The target is a PhoU domain-containing protein: MCCKLSELSIVESIIDLGLNSADILREAAMAFINGDVEDAMEVLDRRVTMRSKSLEVIKSIYGSSLHVDVGGRLMMIVESIRRISEYSYDIAEITLDTYG

The starting nanobody, numbered sequentially along its chain: QVQLVESGGGSVQAGGSLRLSCAASGNTKRLRIMGWFRQGPGKEREGVASINKRGGRTYYTDSVKGRFTISQDNAKNTIYLQMNSLKPEDTAMYFCAGGTFYFFGKFYEEDIKYWGRGTQVTVSS

In silico complex, binder last:
Amino acid sequence: MCCKLSELSIVESIIDLGLNSADILREAAMAFINGDVEDAMEVLDRRVTMRSKSLEVIKSIYGSSLHVDVGGRLMMIVESIRRISEYSYDIAEITLDTYG
Amino acid sequence: QVQLVESGGGSVQAGGSLRLSCAASGNTKRLRIMGWFRQGPGKEREGVASINKRGGRTYYTDSVKGRFTISQDNAKNTIYLQMNSLKPEDTAMYFCAGGTFYFFGKFYEEDIKYWGRGTQVTVSS
């Protein structure tokens, strides 16, 4: 039984998650630098979707036939990406507290 | 605030072609994905095609693969849907849609932040 297409789909999903996390971080940092409360609120609005998409990738890894060592390492990468987005939300909240 | 304005809808006979356009204006710097949904008579709205503004990754629902092509002109903040070999079941109100996340596969309504007002496509047999 081969899962090559499933493995590629998981990796592409992780890459997309990473791109979104980096994008959110950059926007949060810029909102703080500029004192832009509306941009900070927009960053926070993305929390629910980002968390949901992260969970979907985690479920895909669990549902895959990947070797447990590979799956575990991919889980750690997803968790690191998720944590970066969470720091971004902390920055956005500080922006609201400082300038709102 | 992003405004999405569709154009190019109309009536055509089965086997014909139409090209839809959707122009985005306003604060578009957070716009990451654009695409098309459609709602046929008595049906739920469904995703048709989408394109990631970075890298151009596309998605198509199975019923339109090989017949429809989505494309973008990022200089104009505009996407296009070339619809070939149209069938009566393609009859629907077509809505431009935009989101602030990069494409993850199937284009779901929960991922959409901005909607256009829609343009009607009618395919007669």

All structures and binding outcomes here are computed predictions, not measurements.

The first variant is F101→K + K113→N, both in the binder's CDR3. F101 rests against target N20, R46, T49 and M50, while K113 forms a salt bridge with target E42. Under these mutations, the interface is predicted to become far weaker, and no reliable binding pose emerges. A likely cause is the positive charge placed on a partly nonpolar patch beside target R46, though the two effects cannot be separated.

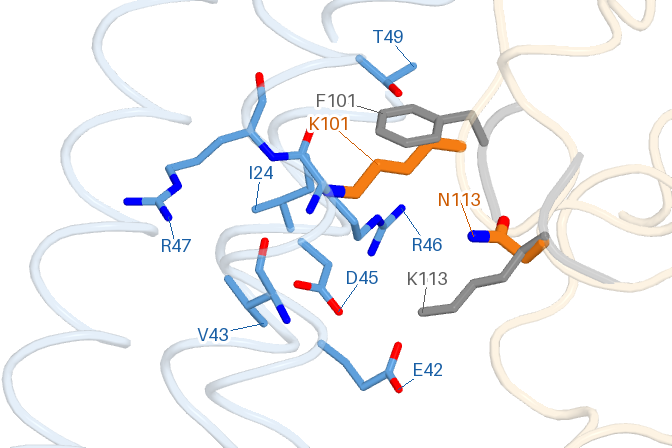
F101→K + K113→N overlaid on the earlier pose near target E42, R46 and T49, with old side chains gray, new ones orange and target residues blue. The close-ups each come from a single predicted structure, whose polar contacts are dashed; some don't hold up in repeat predictions, and the text doesn't count them.

Next comes R30→Y + Y102→L + K113→W. In CDR1, R30 pairs with target E27 and D39. Y102 lies against target L19 and N20, and K113 pairs with target E42. With these mutations, the binder's predicted hold loosens sharply. Its placement becomes uncertain, perhaps because salt bridges and an aromatic contact go at once.

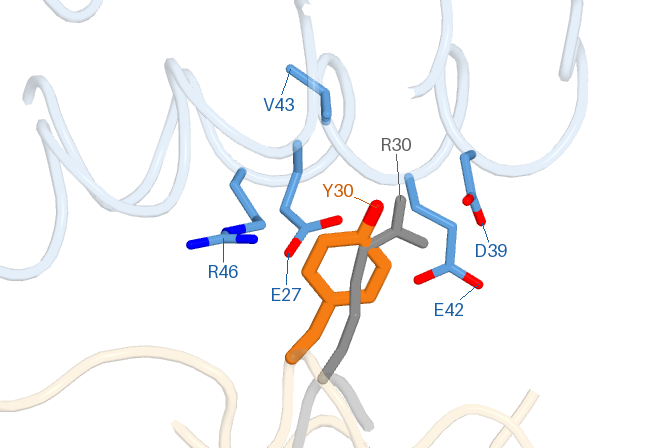
R30→Y beside target E27, D39 and E42.

R32→N + Y102→T replaces the CDR1 arginine that bridges target D23 and E27, along with the tyrosine on target L19 and N20. Versus the running best, still the starting design, this variant is predicted to bind worse. It finds no convincing pose, and its short, neutral side chains probably replace neither the charge nor the ring.

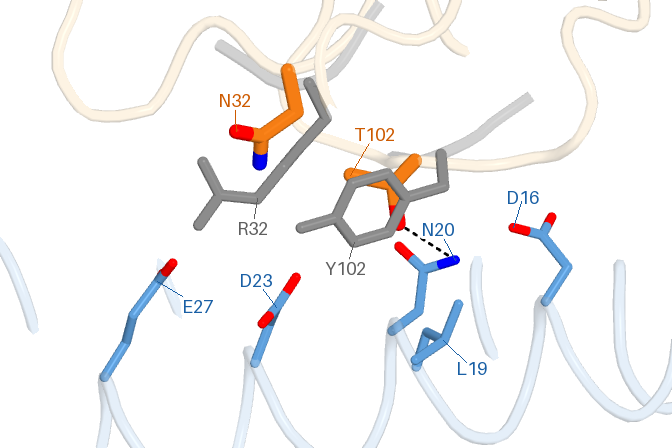
R32→N + Y102→T near target L19, N20, D23 and E27.

R32→I + T100→D changes the same arginine and a CDR3 threonine whose backbone hydrogen-bonds to target R46. Taken on its own, this pair appears to disfavor binding in the model. The pose is unresolved, but isoleucine cannot form salt bridges, and an added aspartate may be unwelcome on this largely acidic surface.

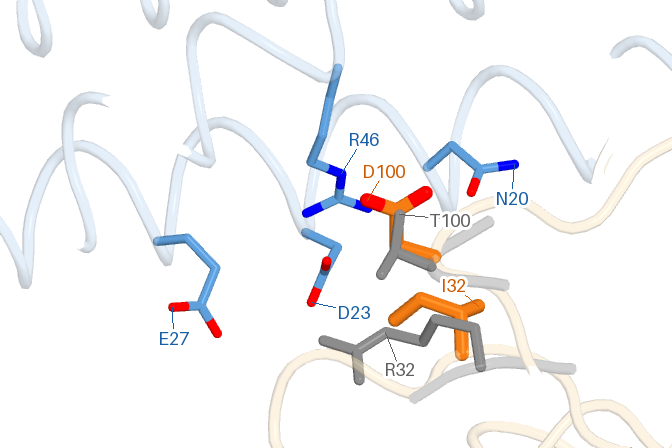
R32→I + T100→D near target D23, E27 and R46.

In I33→E + N52→S + K53→T + F104→Y, the first three binder residues have no stable target contact, and F104 in CDR3 only grazes target S13 and D16. The modeled complex suggests that binding is essentially unchanged. Y104 meets target E12 and makes a backbone hydrogen bond to target D16, while binder R54 pairs with target D23. Binder Y102 loses its packing on target L19 and N20, so gains and losses may cancel.

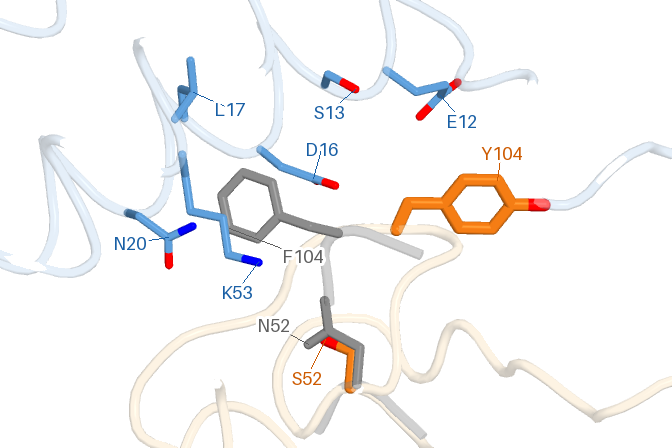
F104→Y + N52→S with target E12, S13 and D16.

R30→Y + R57→A replaces the arginine paired with target E27 and D39, and a CDR2 arginine paired with target D16. Under these mutations, the predicted interface becomes neither stronger nor weaker. A57 makes no lasting contact, while Y30 hydrogen-bonds to target D39 and packs against it and E42. Those contacts, and relief of repulsion from target R46, may offset the lost bridges.

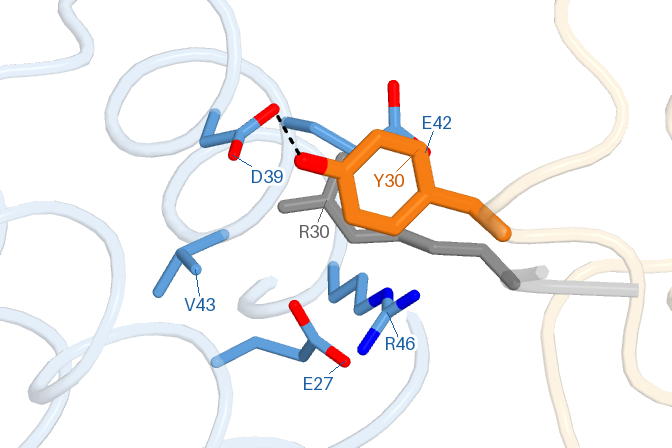
R30→Y among target D39, E42 and R46.

R32→V + R57→A again replaces the partner of target D16, this time with the partner of target D23 and E27. With this pair, the modeled hold loosens. Neither new residue engages the target steadily. Since R57→A is tolerated in the previous variant, losing R32 is the likelier cause.

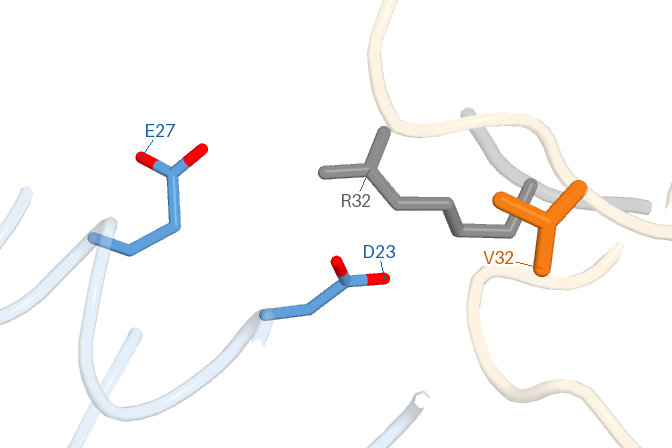
R32→V opposite target D23 and E27.

F101→G + D111→I alters the ring lying on target N20, R46, T49 and M50, and the CDR3 aspartate paired with target K53. Versus the running best, the variant is expected to bind worse. No dependable pose results, plausibly because glycine leaves that patch uncovered.

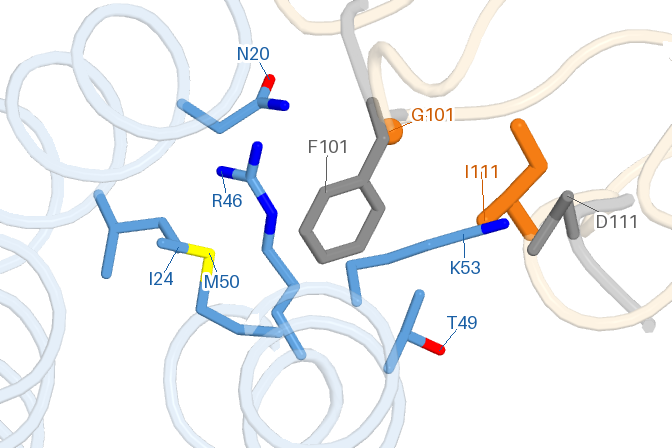
F101→G + D111→I overlaid on the earlier pose near target R46, T49, M50 and K53.

R30→H + F104→S revisits the arginine bridging target E27 and D39 and the ring skimming target S13 and D16. Taken together, the mutations appear to favor binding in the model, and this becomes the running best. H30 hydrogen-bonds to target D39, and S104 bonds to target D16 through both backbone and side chain. Binder N27 and K29 gain target E38 and D36, respectively, although binder R57 and T100 lose their bonds. H30 makes much the same contacts as Y30 did, so serine's side-chain bond may be the difference, but neither mutation is tested alone.

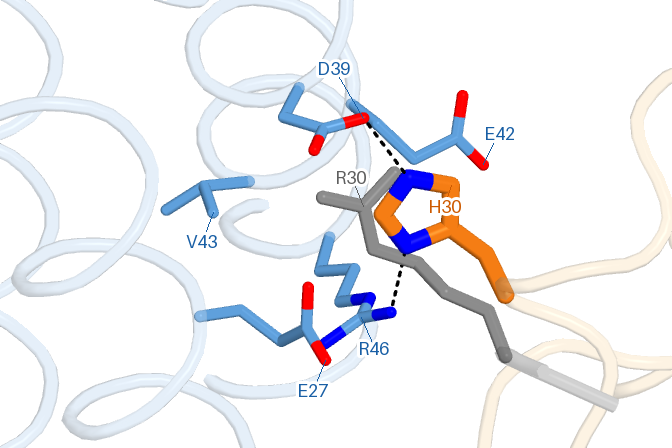
R30→H beside target E27, D39, E42 and R46.

On this new background comes N27→R + F101→T + K113→R. N27 in CDR1 hydrogen-bonds to target E38, F101 covers the patch around target M50, and K113 pairs with target E42 and D45. The modeled complex suggests that binding loosens. R27 bridges target D36, E38 and D39, and R113 keeps the lysine's partners, but T101 no longer packs against target T49. Extra salt bridges apparently cannot make up for a smaller, more polar residue at 101.

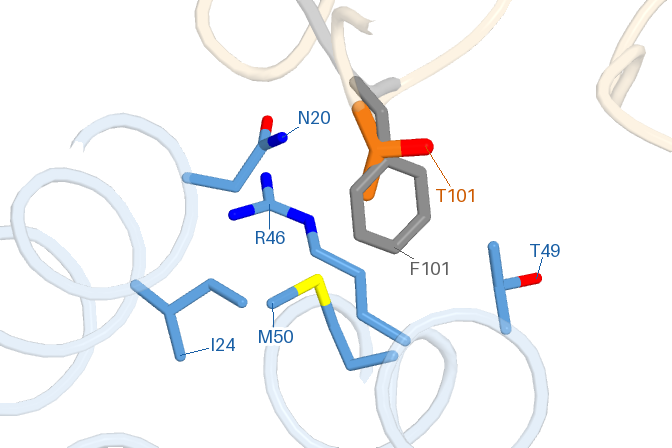
F101→T against target N20, R46, T49 and M50.

T100→N + F103→N + D111→Q stays within CDR3. T100 now only brushes target E42 and R46, while F103 leans on target K53 and D111 pairs with it. Under these mutations, the computed interface stays about as strong. N100 hydrogen-bonds to target E42, D45 and R46, and N103 to target K53, possibly compensating for the salt bridge that Q111 cannot make.

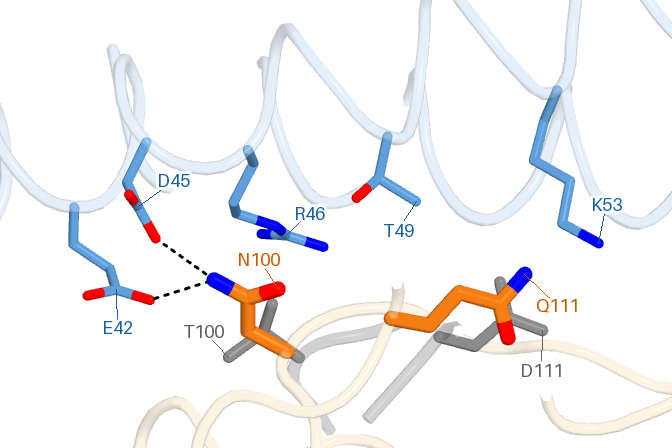
T100→N + D111→Q near target E42, D45, R46 and K53.

H30→S + R32→K + S104→R changes the residues holding target D39 and E42, D23 and E27, and D16, respectively. With these mutations, the predicted hold loosens greatly. K32 keeps the salt bridges, but S30 scarcely reaches target E42, R104 lacks serine's side-chain bond, and binder N27 releases target E38. The lost hydrogen bonds may matter more than the added positive charge.

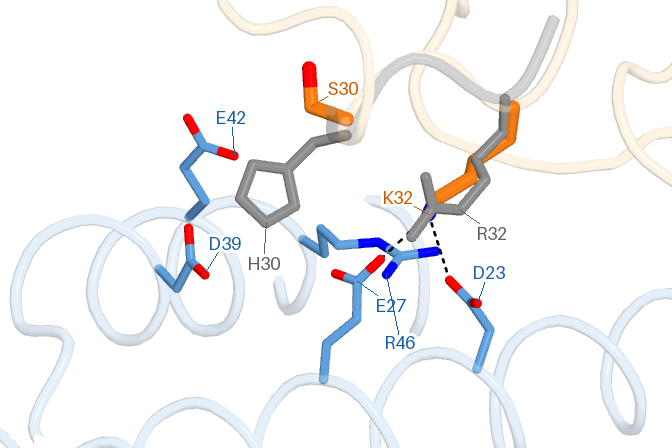
R32→K + H30→S near target D23, E27, D39 and E42.

K29→R + L31→I + R54→D + F101→L spans all three loops. K29 pairs with target D36 and D39, L31 has no steady partner, R54 sits near the like-charged target R26, and F101 covers the patch around target M50. Versus the running best, the variant is predicted to bind better, and all four mutations are carried forward. R29 keeps the bridges, L101 covers the same patch, D54 grazes target L19, and binder R57 regains target D16. Relief of repulsion at 54 and leucine's fit are both plausible contributors.

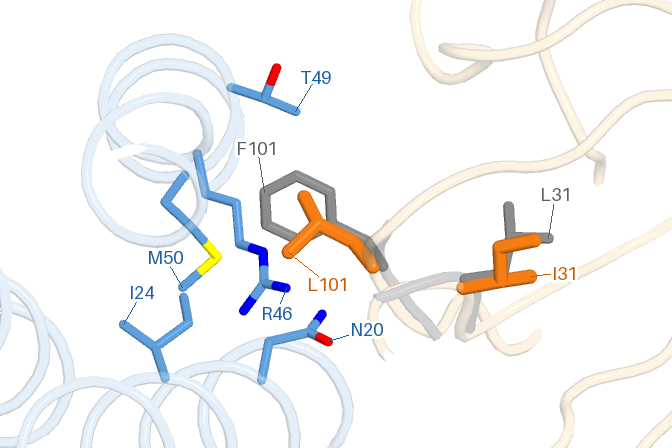
F101→L + L31→I with target N20, R46, T49 and M50.

D111→W + Y114→F replaces the partner of target K53 and a CDR3 tyrosine in slight contact with target E42. Taken on its own, the pair appears binding-neutral in the model. W111 lies on target T49 and K53, binder F103 loses its contact with that lysine, and F114 has no stable partner. New packing seems to balance what is lost.

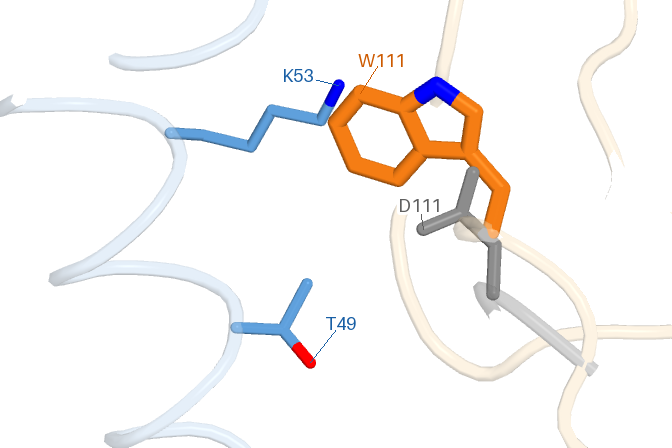
D111→W beside target T49 and K53.

In N27→Q + L101→F + S104→G + D111→T, the old residues engage target E38, the M50 patch, D16 and K53, respectively. The modeled complex suggests much looser binding. Q27 loses its partner, F101 misses target R46, G104 keeps only the backbone bond, and T111 trades a salt bridge for packing on target T49. Other variants tolerate losing D111, so the changes at 27, 101 and 104 are the stronger suspects.

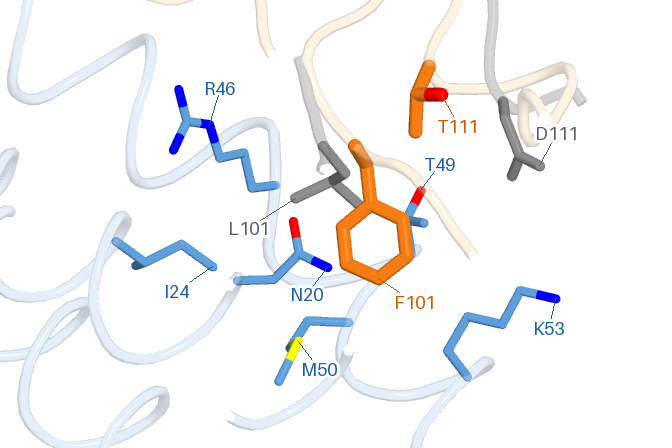
L101→F + D111→T near target R46, T49, M50 and K53.

Y108→K + I112→V + Y114→N alters CDR3 residues with no steady target contact, apart from Y114 brushing target E42. Under these mutations, the interface is predicted to become stronger, making this the running best. None of the new residues settles on the target, and binder K113 loses its bridges to target E42 and D45. The contacts do not explain the gain.

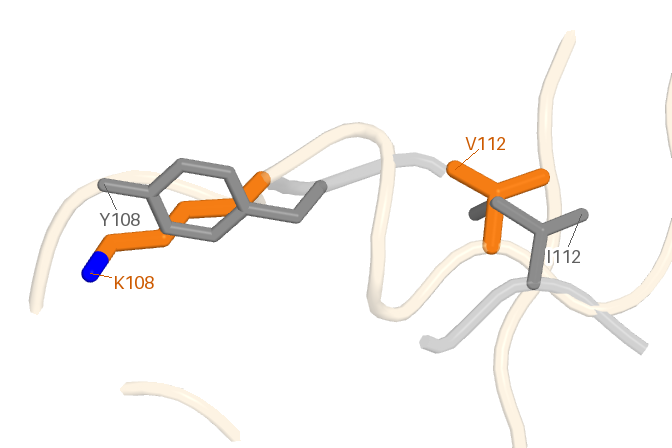
Y108→K + I112→V, with no target residue close enough to draw.

This last variant is the best overall and is predicted to bind far better than the start. It carries K29→R + R30→H + L31→I + R54→D + F101→L + F104→S + Y108→K + I112→V + Y114→N.

Its sequence is: QVQLVESGGGSVQAGGSLRLSCAASGNTRHIRIMGWFRQGPGKEREGVASINKDGGRTYYTDSVKGRFTISQDNAKNTIYLQMNSLKPEDTAMYFCAGGTLYFSGKFKEEDVKNWGRGTQVTVSS

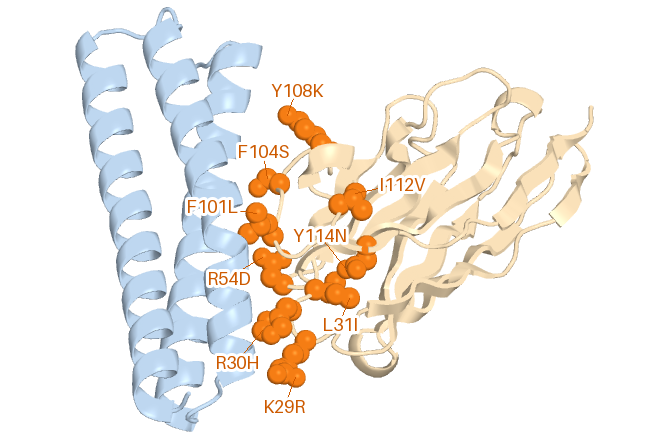
The final complex, with the target pale blue, the binder pale orange and side chains that differ from the start as orange spheres.

The predictions favor a binder that meets this target's acidic helices with well-placed polar groups. In CDR1, that means arginine at 32 for target D23 and E27, a positive residue at 29 for target D39, asparagine at 27 for target E38, and a hydrogen-bonding ring such as histidine at 30 against target D39 and E42.

In CDR3, they favor a sizable hydrophobic residue such as leucine at 101 on target N20, R46, T49 and M50, tyrosine at 102 along target N20 and D23, and serine at 104 for target D16. Binder F103, E110 and D111 surround target K53, where there appears to be more freedom.

Because the mutations come in groups, these preferences are inferences. The models argue against removing the charge at 32, putting small or charged residues at 101, or giving up the side-chain bond at 104. They also suggest keeping position 54 free of positive charge near target R26, and never judging a design by its salt bridges alone.